Q: What surface does this nanobody cover on its target, bacterial holo-[acyl-carrier-protein] synthase?

A: A largely helical patch with neighboring strands and a loop, where hydrophobic side chains lie among charged ones. All structures here are computed, and every effect on binding comes from a calculation rather than an experiment.

Q: The target sequence is: MVTGIGVDIIEVARIKDGWEKYQDRFLDRLFTSEEVDYCLQRSSPEVHLAARFAAKEAVVKAFGTGLRGMKWTEIEVVNDQSGRPEIKLHNQAELLAKELEIREVLISLSHTKQQAIAYATALA

The starting nanobody is: QVQLVESGGGLVQPGGSLRLSCAASGFDVGYATMNWVRQPPGKGLEWVSGIFPLSDLTTYADSVEGRFTIIRDNDKKMVYLQMTSLKTEDTAVYYCAKDDQGRIPSEENIGDLTSEGQGTQVTVSS

The predicted pose of the binder on its target:
């Protein structure tokens, strides 16, 4: 049963500019080391980073109001062997999902050179 | 050095409106999770509202949802709190706070949200 949906769009330039200004501090606040490693292997890392942050925001929207104590790094975008993006929840985000009876979070990502969009569905 | 300066508080009647301002310097408000928190007389801090980095996504405490609006102006390096339909229980010192820990704005993070400013007093009284 779908218990929530979320969508988010972000300007890639916002990610690129923040990364250029703050370097690793920017990345460490928003992304896991594994997300960073994956994105840095792409020809346009800023696009893939933007898509991942949009995904995290979409997931937060799908959970709804009342989210507690989560960090951005606790909502991790991982890729399976075929390159399909999936959500892995950690720590407080995982506990909150269990409290909300969310069994699975599905996502879909898309982007241009200028914008990234993510859609998230929370399933009970 | 990070500085947050709150202003715009005052005395207002119940049902009235007020807009608080937070002038930020030493960092880019567009890349930070920003929050409003308040301290009612004789009580601890309460989280009021937050705004996500890199977007206009916002969150609100249940007690203020529908009445308060958090606004960020990246060009002016300002965060605002537009308050309407004010009630006597909204009386408090209001603080603007930056989150350095990469957290999503919520009531659960208030213990780590240390305001650097002096706050601005809002008094709602008939």
């Amino acid at each position: 049963m779908v218990t929530g949906i979320g969508v988010d769009i972000i300007e890639v330039a916002r990610i690129k500019d923040g990364w250029e200004k703050y370097q690793d501090r920017f990345l460490d606040r928003l992304f896991t080391s594994e997300e960073v490693d994956y994105c840095l292997q792409r020809s346009s890392p800023e696009v893939h980073l933007a898509a991942r942050f949009a995904a995290k925001e979409a997931v937060v929207k799908a959970f709804g109001t009342g989210l507690r104590g989560m960090k951005w790094t606790e909502i991790e975008v991982v890729n399976d062997q075929s390159g399909r993006p999936e959500i892995k929840l950690h720590n407080q985000a995982e506990l909150l999902a269990k409290e909300l009876e969310i069994r699975e979070v599905l996502i879909s990502l898309s982007h241009t050179k200028q914008q990234a969009i993510a859609y998230a569905t929370a399933l009970a | 050095q990070v500085q947050l300066v709150e202003s715009g508080g005052g005395l207002v009647q119940p049902g009235g409106s007020l807009r608080l301002s937070c002038a930020a310097s030493g960092f880019d408000v567009g890349y930070a999770t920003m929050n409003w928190v308040r301290q009612p007389p004789g009580k601890g801090l309460e989280w009021v509202s937050g705004i996500f980095p890199l977007s206009d996504l916002t969150t609100y405490a249940d007690s203020v949802e529908g009445r308060f609006t958090i606004i960020r102006d990246n060009d002016k390096k300002m965060v605002y709190l537009q308050m309407t339909s004010l009630k006597t229980e909204d009386t408090a010192v209001y603080y603007c706070a930056k989150d350095d820990q990469g957290r999503i704005p919520s009531e659960e993070n208030i213990g780590d949200l240390t305001s650097e400013g002096q706050g601005t007093q809002v008094t709602v009284s008939s």

Numbering runs sequentially along each chain, with no antibody scheme. What do p.Asp100Glu and p.Glu108Arg do in the binder's third binding loop, CDR3?

A: The pair is expected to reduce affinity. Originally, binder Asp100 grazes target Arg29, and binder Glu108 rests against target Arg68. The variant has no reliable pose, so its contacts are unknown. Facing one arginine with another may cause repulsion, but the mutations cannot be separated. The start remains the current lead.

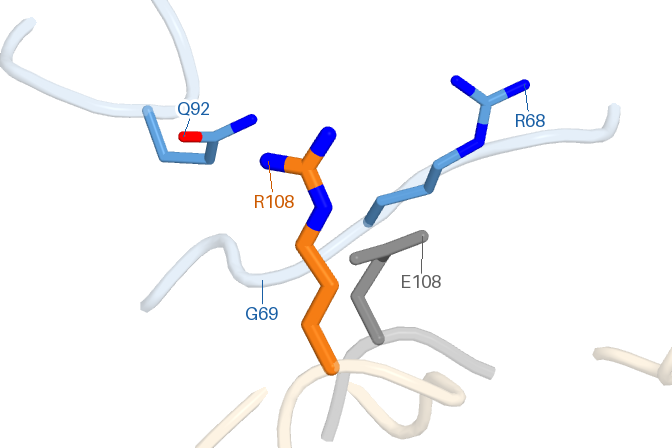
The p.Glu108Arg site, with the old side chain gray, the new one orange, and target Arg68, Gly69 and Gln92 blue. Here and below, any dashes link polar atoms that lie close in one sampled model; the text follows the consensus of the predictions, so the two can differ.

Q: What about p.Pro53Val in CDR2 with p.Ser106Gln in CDR3?

A: The calculation disfavors them. In the current lead, Pro53 lies against target Trp72, and Ser106 hydrogen-bonds to the backbone of target Leu67 and Gly69. No dependable placement emerges for the variant. Losing proline's rigidity or fitting a longer side chain beside the target loop could each be costly.

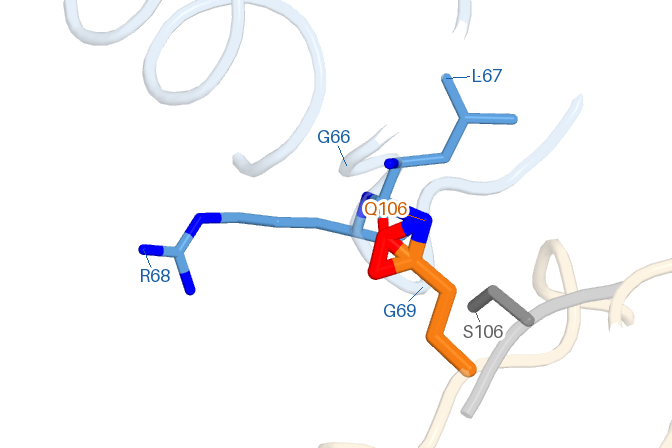
The p.Ser106Gln site beside target Gly66, Leu67, Arg68 and Gly69.

Q: And p.Phe52Leu with p.Glu107Asp?

A: These are predicted to diminish binding greatly, leaving the pose uncertain. Binder Phe52 presses on target Val60 and Trp72, while binder Glu107 has no lasting partner. Losing the ring from that hydrophobic patch is a plausible cause, though not an isolated one.

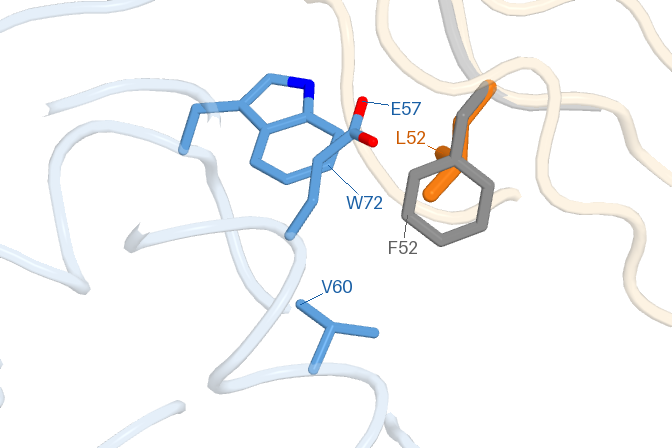
The p.Phe52Leu mutation overlaid on the earlier pose, with target Glu57, Val60 and Trp72.

Q: How does p.Glu108Asp fare?

A: Predicted affinity is essentially unchanged, so the current lead stays. The shorter acid still meets target Arg68 and adds a hydrogen bond to the backbone of target Gly69, while binder Ser106 also gains contact with that arginine. Extra contacts need not mean a better design.

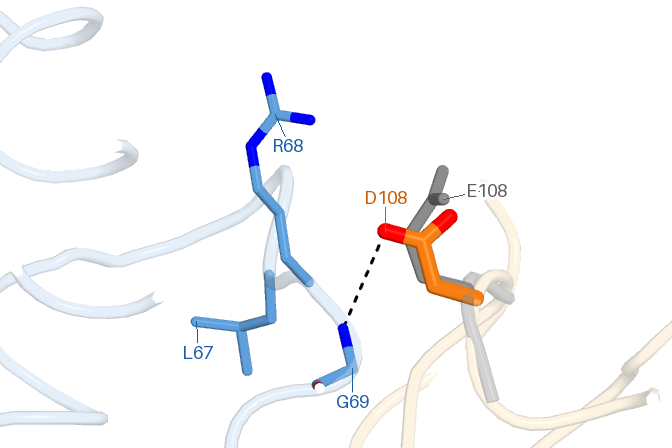
The p.Glu108Asp site with target Leu67, Arg68 and Gly69.

Q: What happens with p.Ser55Arg in CDR2?

A: It is strongly disfavored by the calculation. Binder Ser55 hydrogen-bonds to target Glu57. Arginine might seem a natural partner for that acid, yet the variant cannot be placed reliably. It may be too bulky, or be repelled by nearby target Lys61.

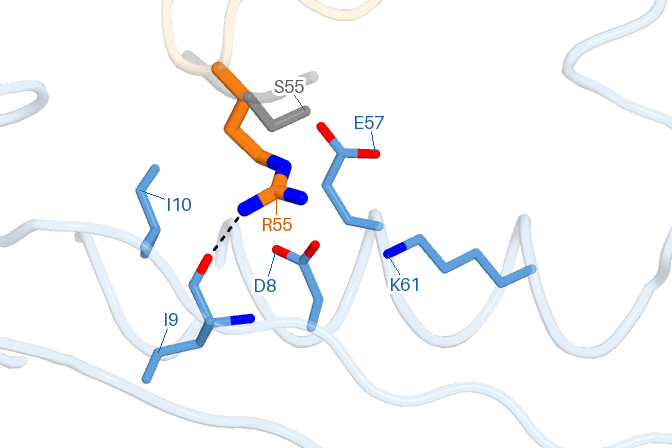
The p.Ser55Arg site with target Asp8, Ile9, Ile10, Glu57 and Lys61.

Q: What of p.Leu54Asp with p.Gly102Asp?

A: Together they are expected to reduce affinity sharply. In the current lead, Leu54 nestles against target Arg14 and Phe53, and Gly102 shares a backbone hydrogen bond with target Trp72. The new contacts are unresolved, but one mutation puts charge on a partly hydrophobic surface, and the other adds a side chain where the backbones meet. Either could hurt.

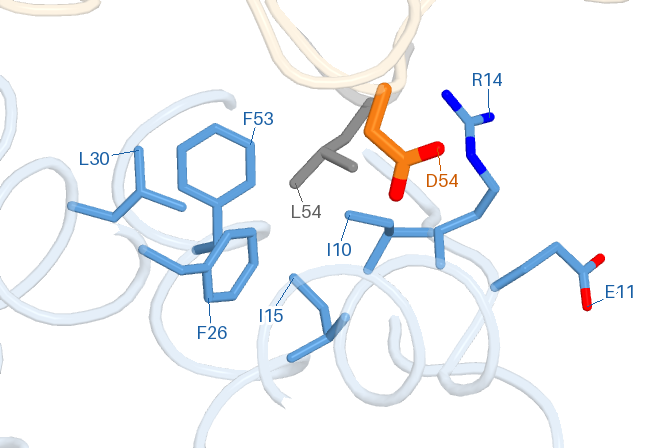
The p.Leu54Asp mutation on the earlier pose, with target residues including Arg14, Ile15 and Phe53.

Q: And p.Leu54Glu alone?

A: It is predicted to diminish binding severely, with no trustworthy pose. Although target Arg14 offers an opposite charge, leucine's nonpolar contact with it and with target Phe53 appears to matter more. Burying an acid means stripping away its water, which is costly.

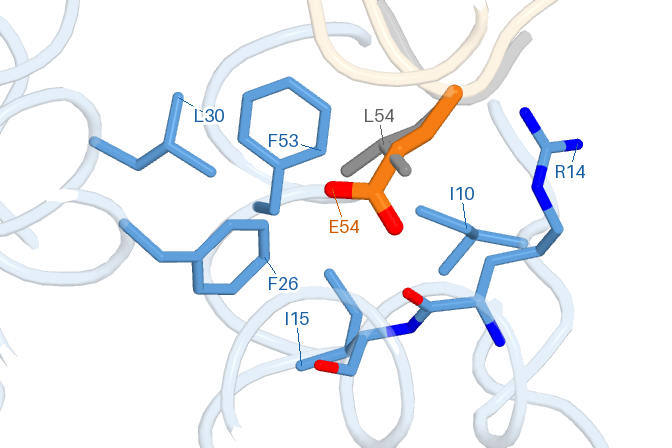
The p.Leu54Glu mutation on the earlier pose, with target residues including Ile10, Arg14 and Phe53.

Q: What does p.Asn109Asp do in CDR3?

A: The calculation disfavors it heavily and finds no settled pose. Binder Asn109 only brushes target Gly69, so the contacts do not explain such a large effect.

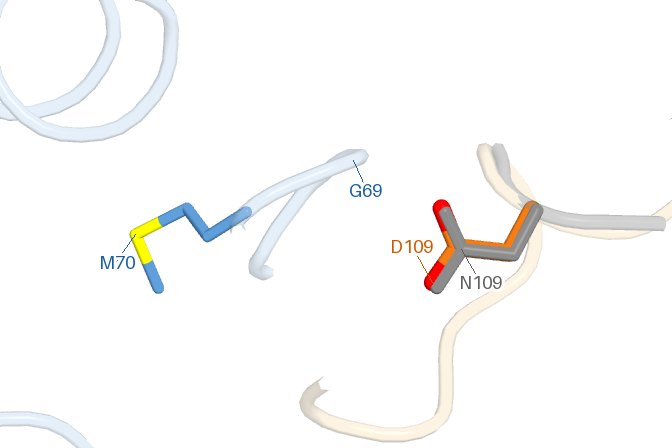
The p.Asn109Asp mutation on the earlier pose, near target Gly69 and Met70.

Q: How about p.Ala32Phe in CDR1 with p.Ser106Gly?

A: This variant is expected to enhance affinity greatly and becomes the current lead. Binder Ala32 has no steady partner, whereas phenylalanine reaches Tyr22 and Arg29 on the target's helical surface. Binder Gly106 gives up serine's hydrogen bonds and just skims target Leu67, and binder Tyr31 loses contact with target Phe26. The new aromatic packing may outweigh those losses, though glycine's flexibility could also contribute.

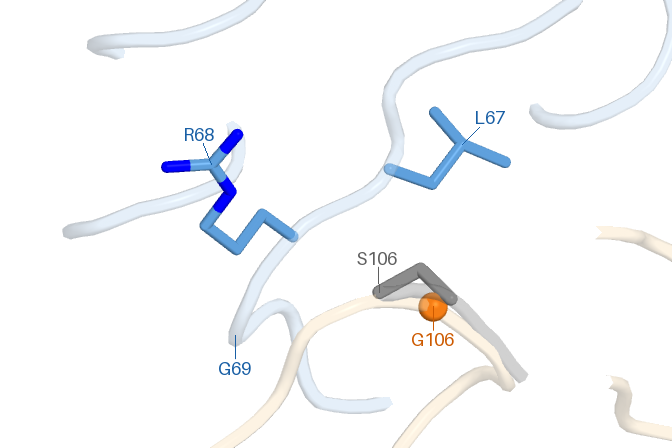
The p.Ser106Gly site with target Leu67, Arg68 and Gly69.

Q: On that background, what do p.Leu54Phe and p.Ser55Gly do?

A: They are predicted to diminish binding markedly. In the current lead, Leu54 fits against target Ile10, Arg14 and Phe53, with its backbone hydrogen-bonded to that arginine, and Ser55 bonds to target Glu57. The variant's placement is uncertain. A ring may crowd the leucine site, and glycine lacks serine's hydroxyl.

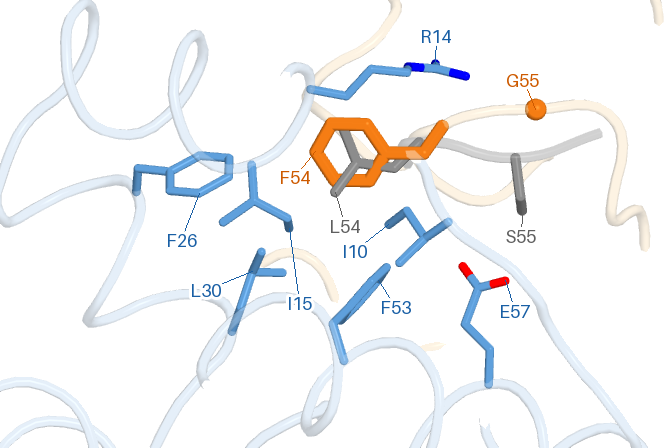
Mutations p.Leu54Phe and p.Ser55Gly on the earlier pose, with target residues including Arg14, Phe53 and Glu57.

Q: And p.Glu108Asp, now in the current lead?

A: Here it is strongly disfavored by the calculation, despite being neutral before. Binder Glu108 now lies against target Gly69, and the aspartate variant has no reliable pose. Perhaps the loop tolerates shortening less well without binder Ser106, but the contacts do not settle it. A mutation's effect can depend on its background.

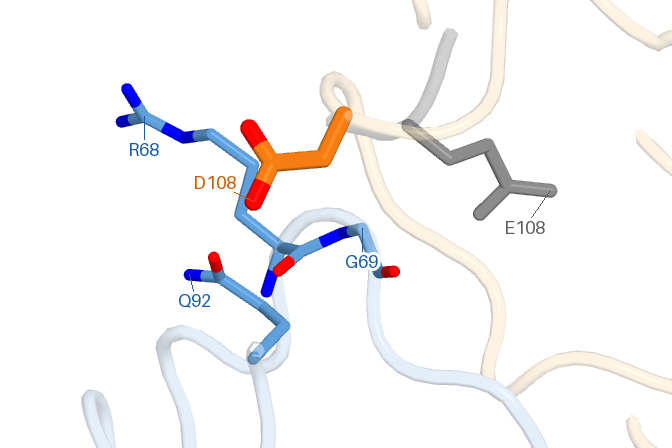
The p.Glu108Asp mutation on the earlier pose, with target Arg68, Gly69 and Gln92.

Q: What comes of p.Asp28Tyr and p.Phe32His in CDR1?

A: A large reduction in affinity is expected, with the new contacts unresolved. Binder Asp28 forms a salt bridge with target Lys21 and a backbone hydrogen bond to target Tyr22. Tyrosine removes its charge, while histidine offers target Tyr22 and Arg29 a smaller, more polar ring. Both changes may contribute.

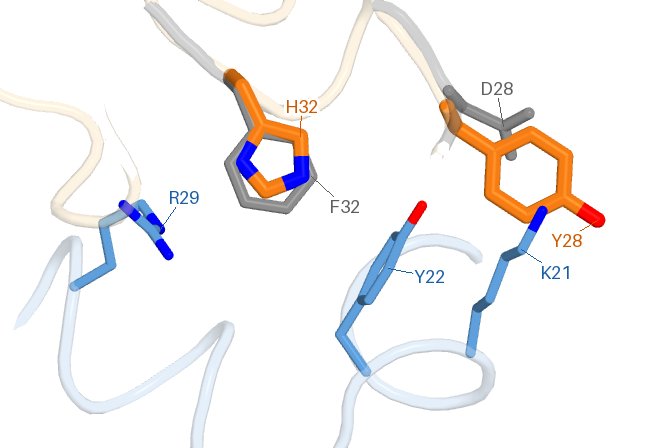
Mutations p.Phe32His and p.Asp28Tyr on the earlier pose, with target Lys21, Tyr22 and Arg29.

Q: What about p.Leu54Ile with p.Arg103Ser?

A: The calculation disfavors this pair by a wide margin and cannot place it dependably. Isoleucine branches closer to the backbone than leucine and may fit target Ile10, Arg14 and Phe53 poorly. However, serine also replaces the long binder side chain resting on target Lys71, so the cause remains open.

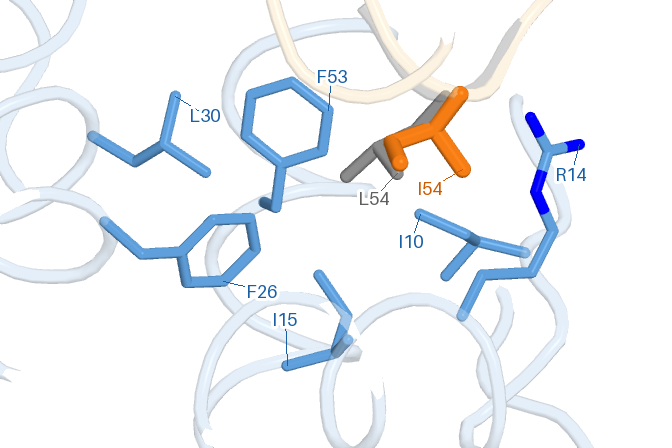
The p.Leu54Ile mutation on the earlier pose, with target residues including Ile10, Arg14 and Phe53.

Q: How does p.Phe52Tyr fare?

A: It is predicted to boost binding and joins the current lead. The ring stays on target Val60 and Trp72 and now also meets target Glu57, suggesting that a hydroxyl suits this polar edge. Elsewhere, binder Pro53 gains contact with target Phe53, binder Leu57 reaches target Glu57, and binder Arg103 hydrogen-bonds to the backbone of target Gly69.

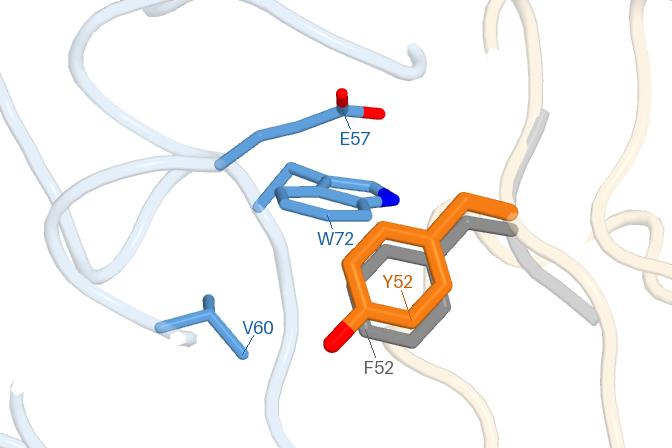
The p.Phe52Tyr site with target Glu57, Val60 and Trp72.

Q: And p.Gly102Tyr with p.Pro105Asp in CDR3?

A: They are expected to reduce affinity substantially and are not kept. Binder Gly102 and Pro105 make backbone hydrogen bonds with target Trp72 and Gly69, respectively. Both bonds disappear: tyrosine finds no stable partner, and aspartate merely leans on Gly69. Binder Ile104 also loses target Val60, Met70 and Trp72, although binder Tyr52 gains target Leu67. The pair seems to dislodge this stretch of CDR3.

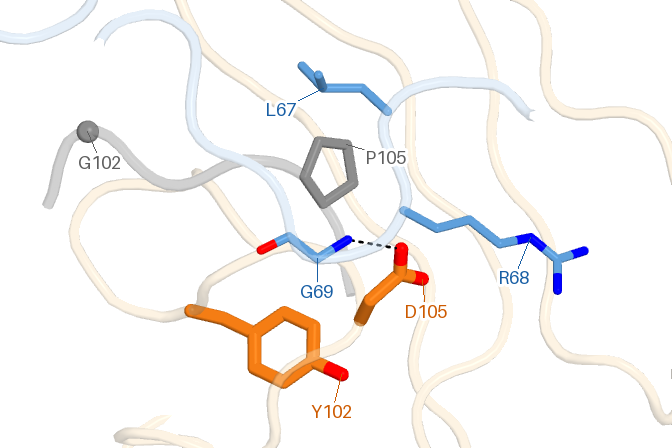
Mutations p.Gly102Tyr and p.Pro105Asp, with the old binder laid onto the new pose beside target Leu67, Arg68 and Gly69.

Q: What do p.Tyr52Thr and p.Asp56Gly do in CDR2?

A: The variant is favored by the calculation and becomes the current lead. Threonine gives up tyrosine's contact with target Val60, but keeps target Trp72 and hydrogen-bonds to target Glu57. Binder Leu57 shifts from that glutamate to the valine. Binder Asp56 has no steady contact, and its glycine replacement only grazes the glutamate, but removing a negative charge may ease repulsion. Binder Ser55 also gains a hydrogen bond to target Asp8, and binder Tyr31 gains contact with target Arg14. Neither mutation can take sole credit.

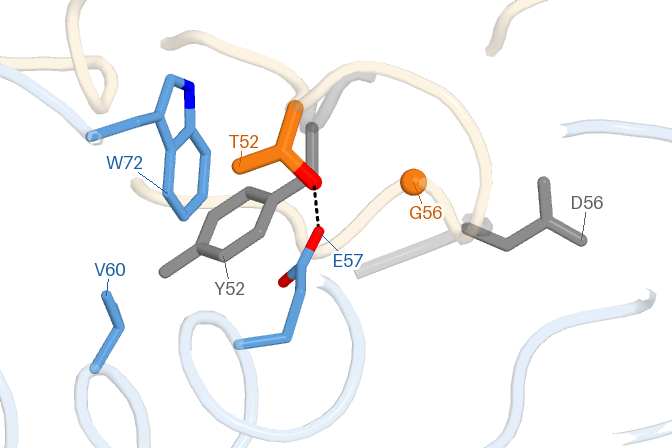
Mutations p.Tyr52Thr and p.Asp56Gly with target Glu57, Val60 and Trp72.

Q: Which design ranks highest overall?

A: That one, carrying p.Ala32Phe, p.Phe52Thr, p.Asp56Gly and p.Ser106Gly relative to the start. Its predicted binding is far better, and its interface is modelled with confidence. Its sequence is: QVQLVESGGGLVQPGGSLRLSCAASGFDVGYFTMNWVRQPPGKGLEWVSGITPLSGLTTYADSVEGRFTIIRDNDKKMVYLQMTSLKTEDTAVYYCAKDDQGRIPGEENIGDLTSEGQGTQVTVSS

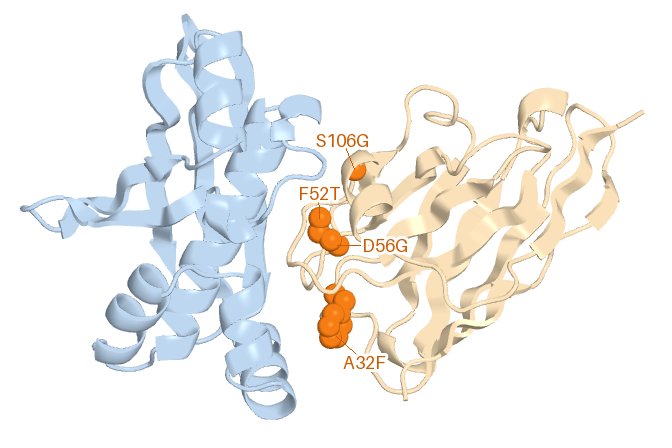
The whole final complex, with the target pale blue, the binder pale orange and side chains differing from the start as orange spheres.

Q: So what does this target want from a binder?

A: In CDR1, the predictions favor an acid at 28 facing target Lys21, and aromatic rings at 31 and 32 around target Tyr22. In CDR2, they favor Pro53 and Leu54 against target Phe53, Leu57 against target Val60, and small hydroxyl-bearing residues at 52 and 55 for target Glu57, alongside glycine at 56. In CDR3, the favored design uses Gly102, Ile104 and Pro105 for backbone hydrogen bonds along target Gly69 to Trp72. The isoleucine supplies hydrophobic packing, and glycine occupies 106.

The calculations argue against an acid at binder position 54 or 109, arginine at 55, and aspartate at 108 once Phe32 and Gly106 are present. Reshaping binder Leu54 or enlarging binder Gly102 also looks unfavorable, though that evidence comes only from paired mutations.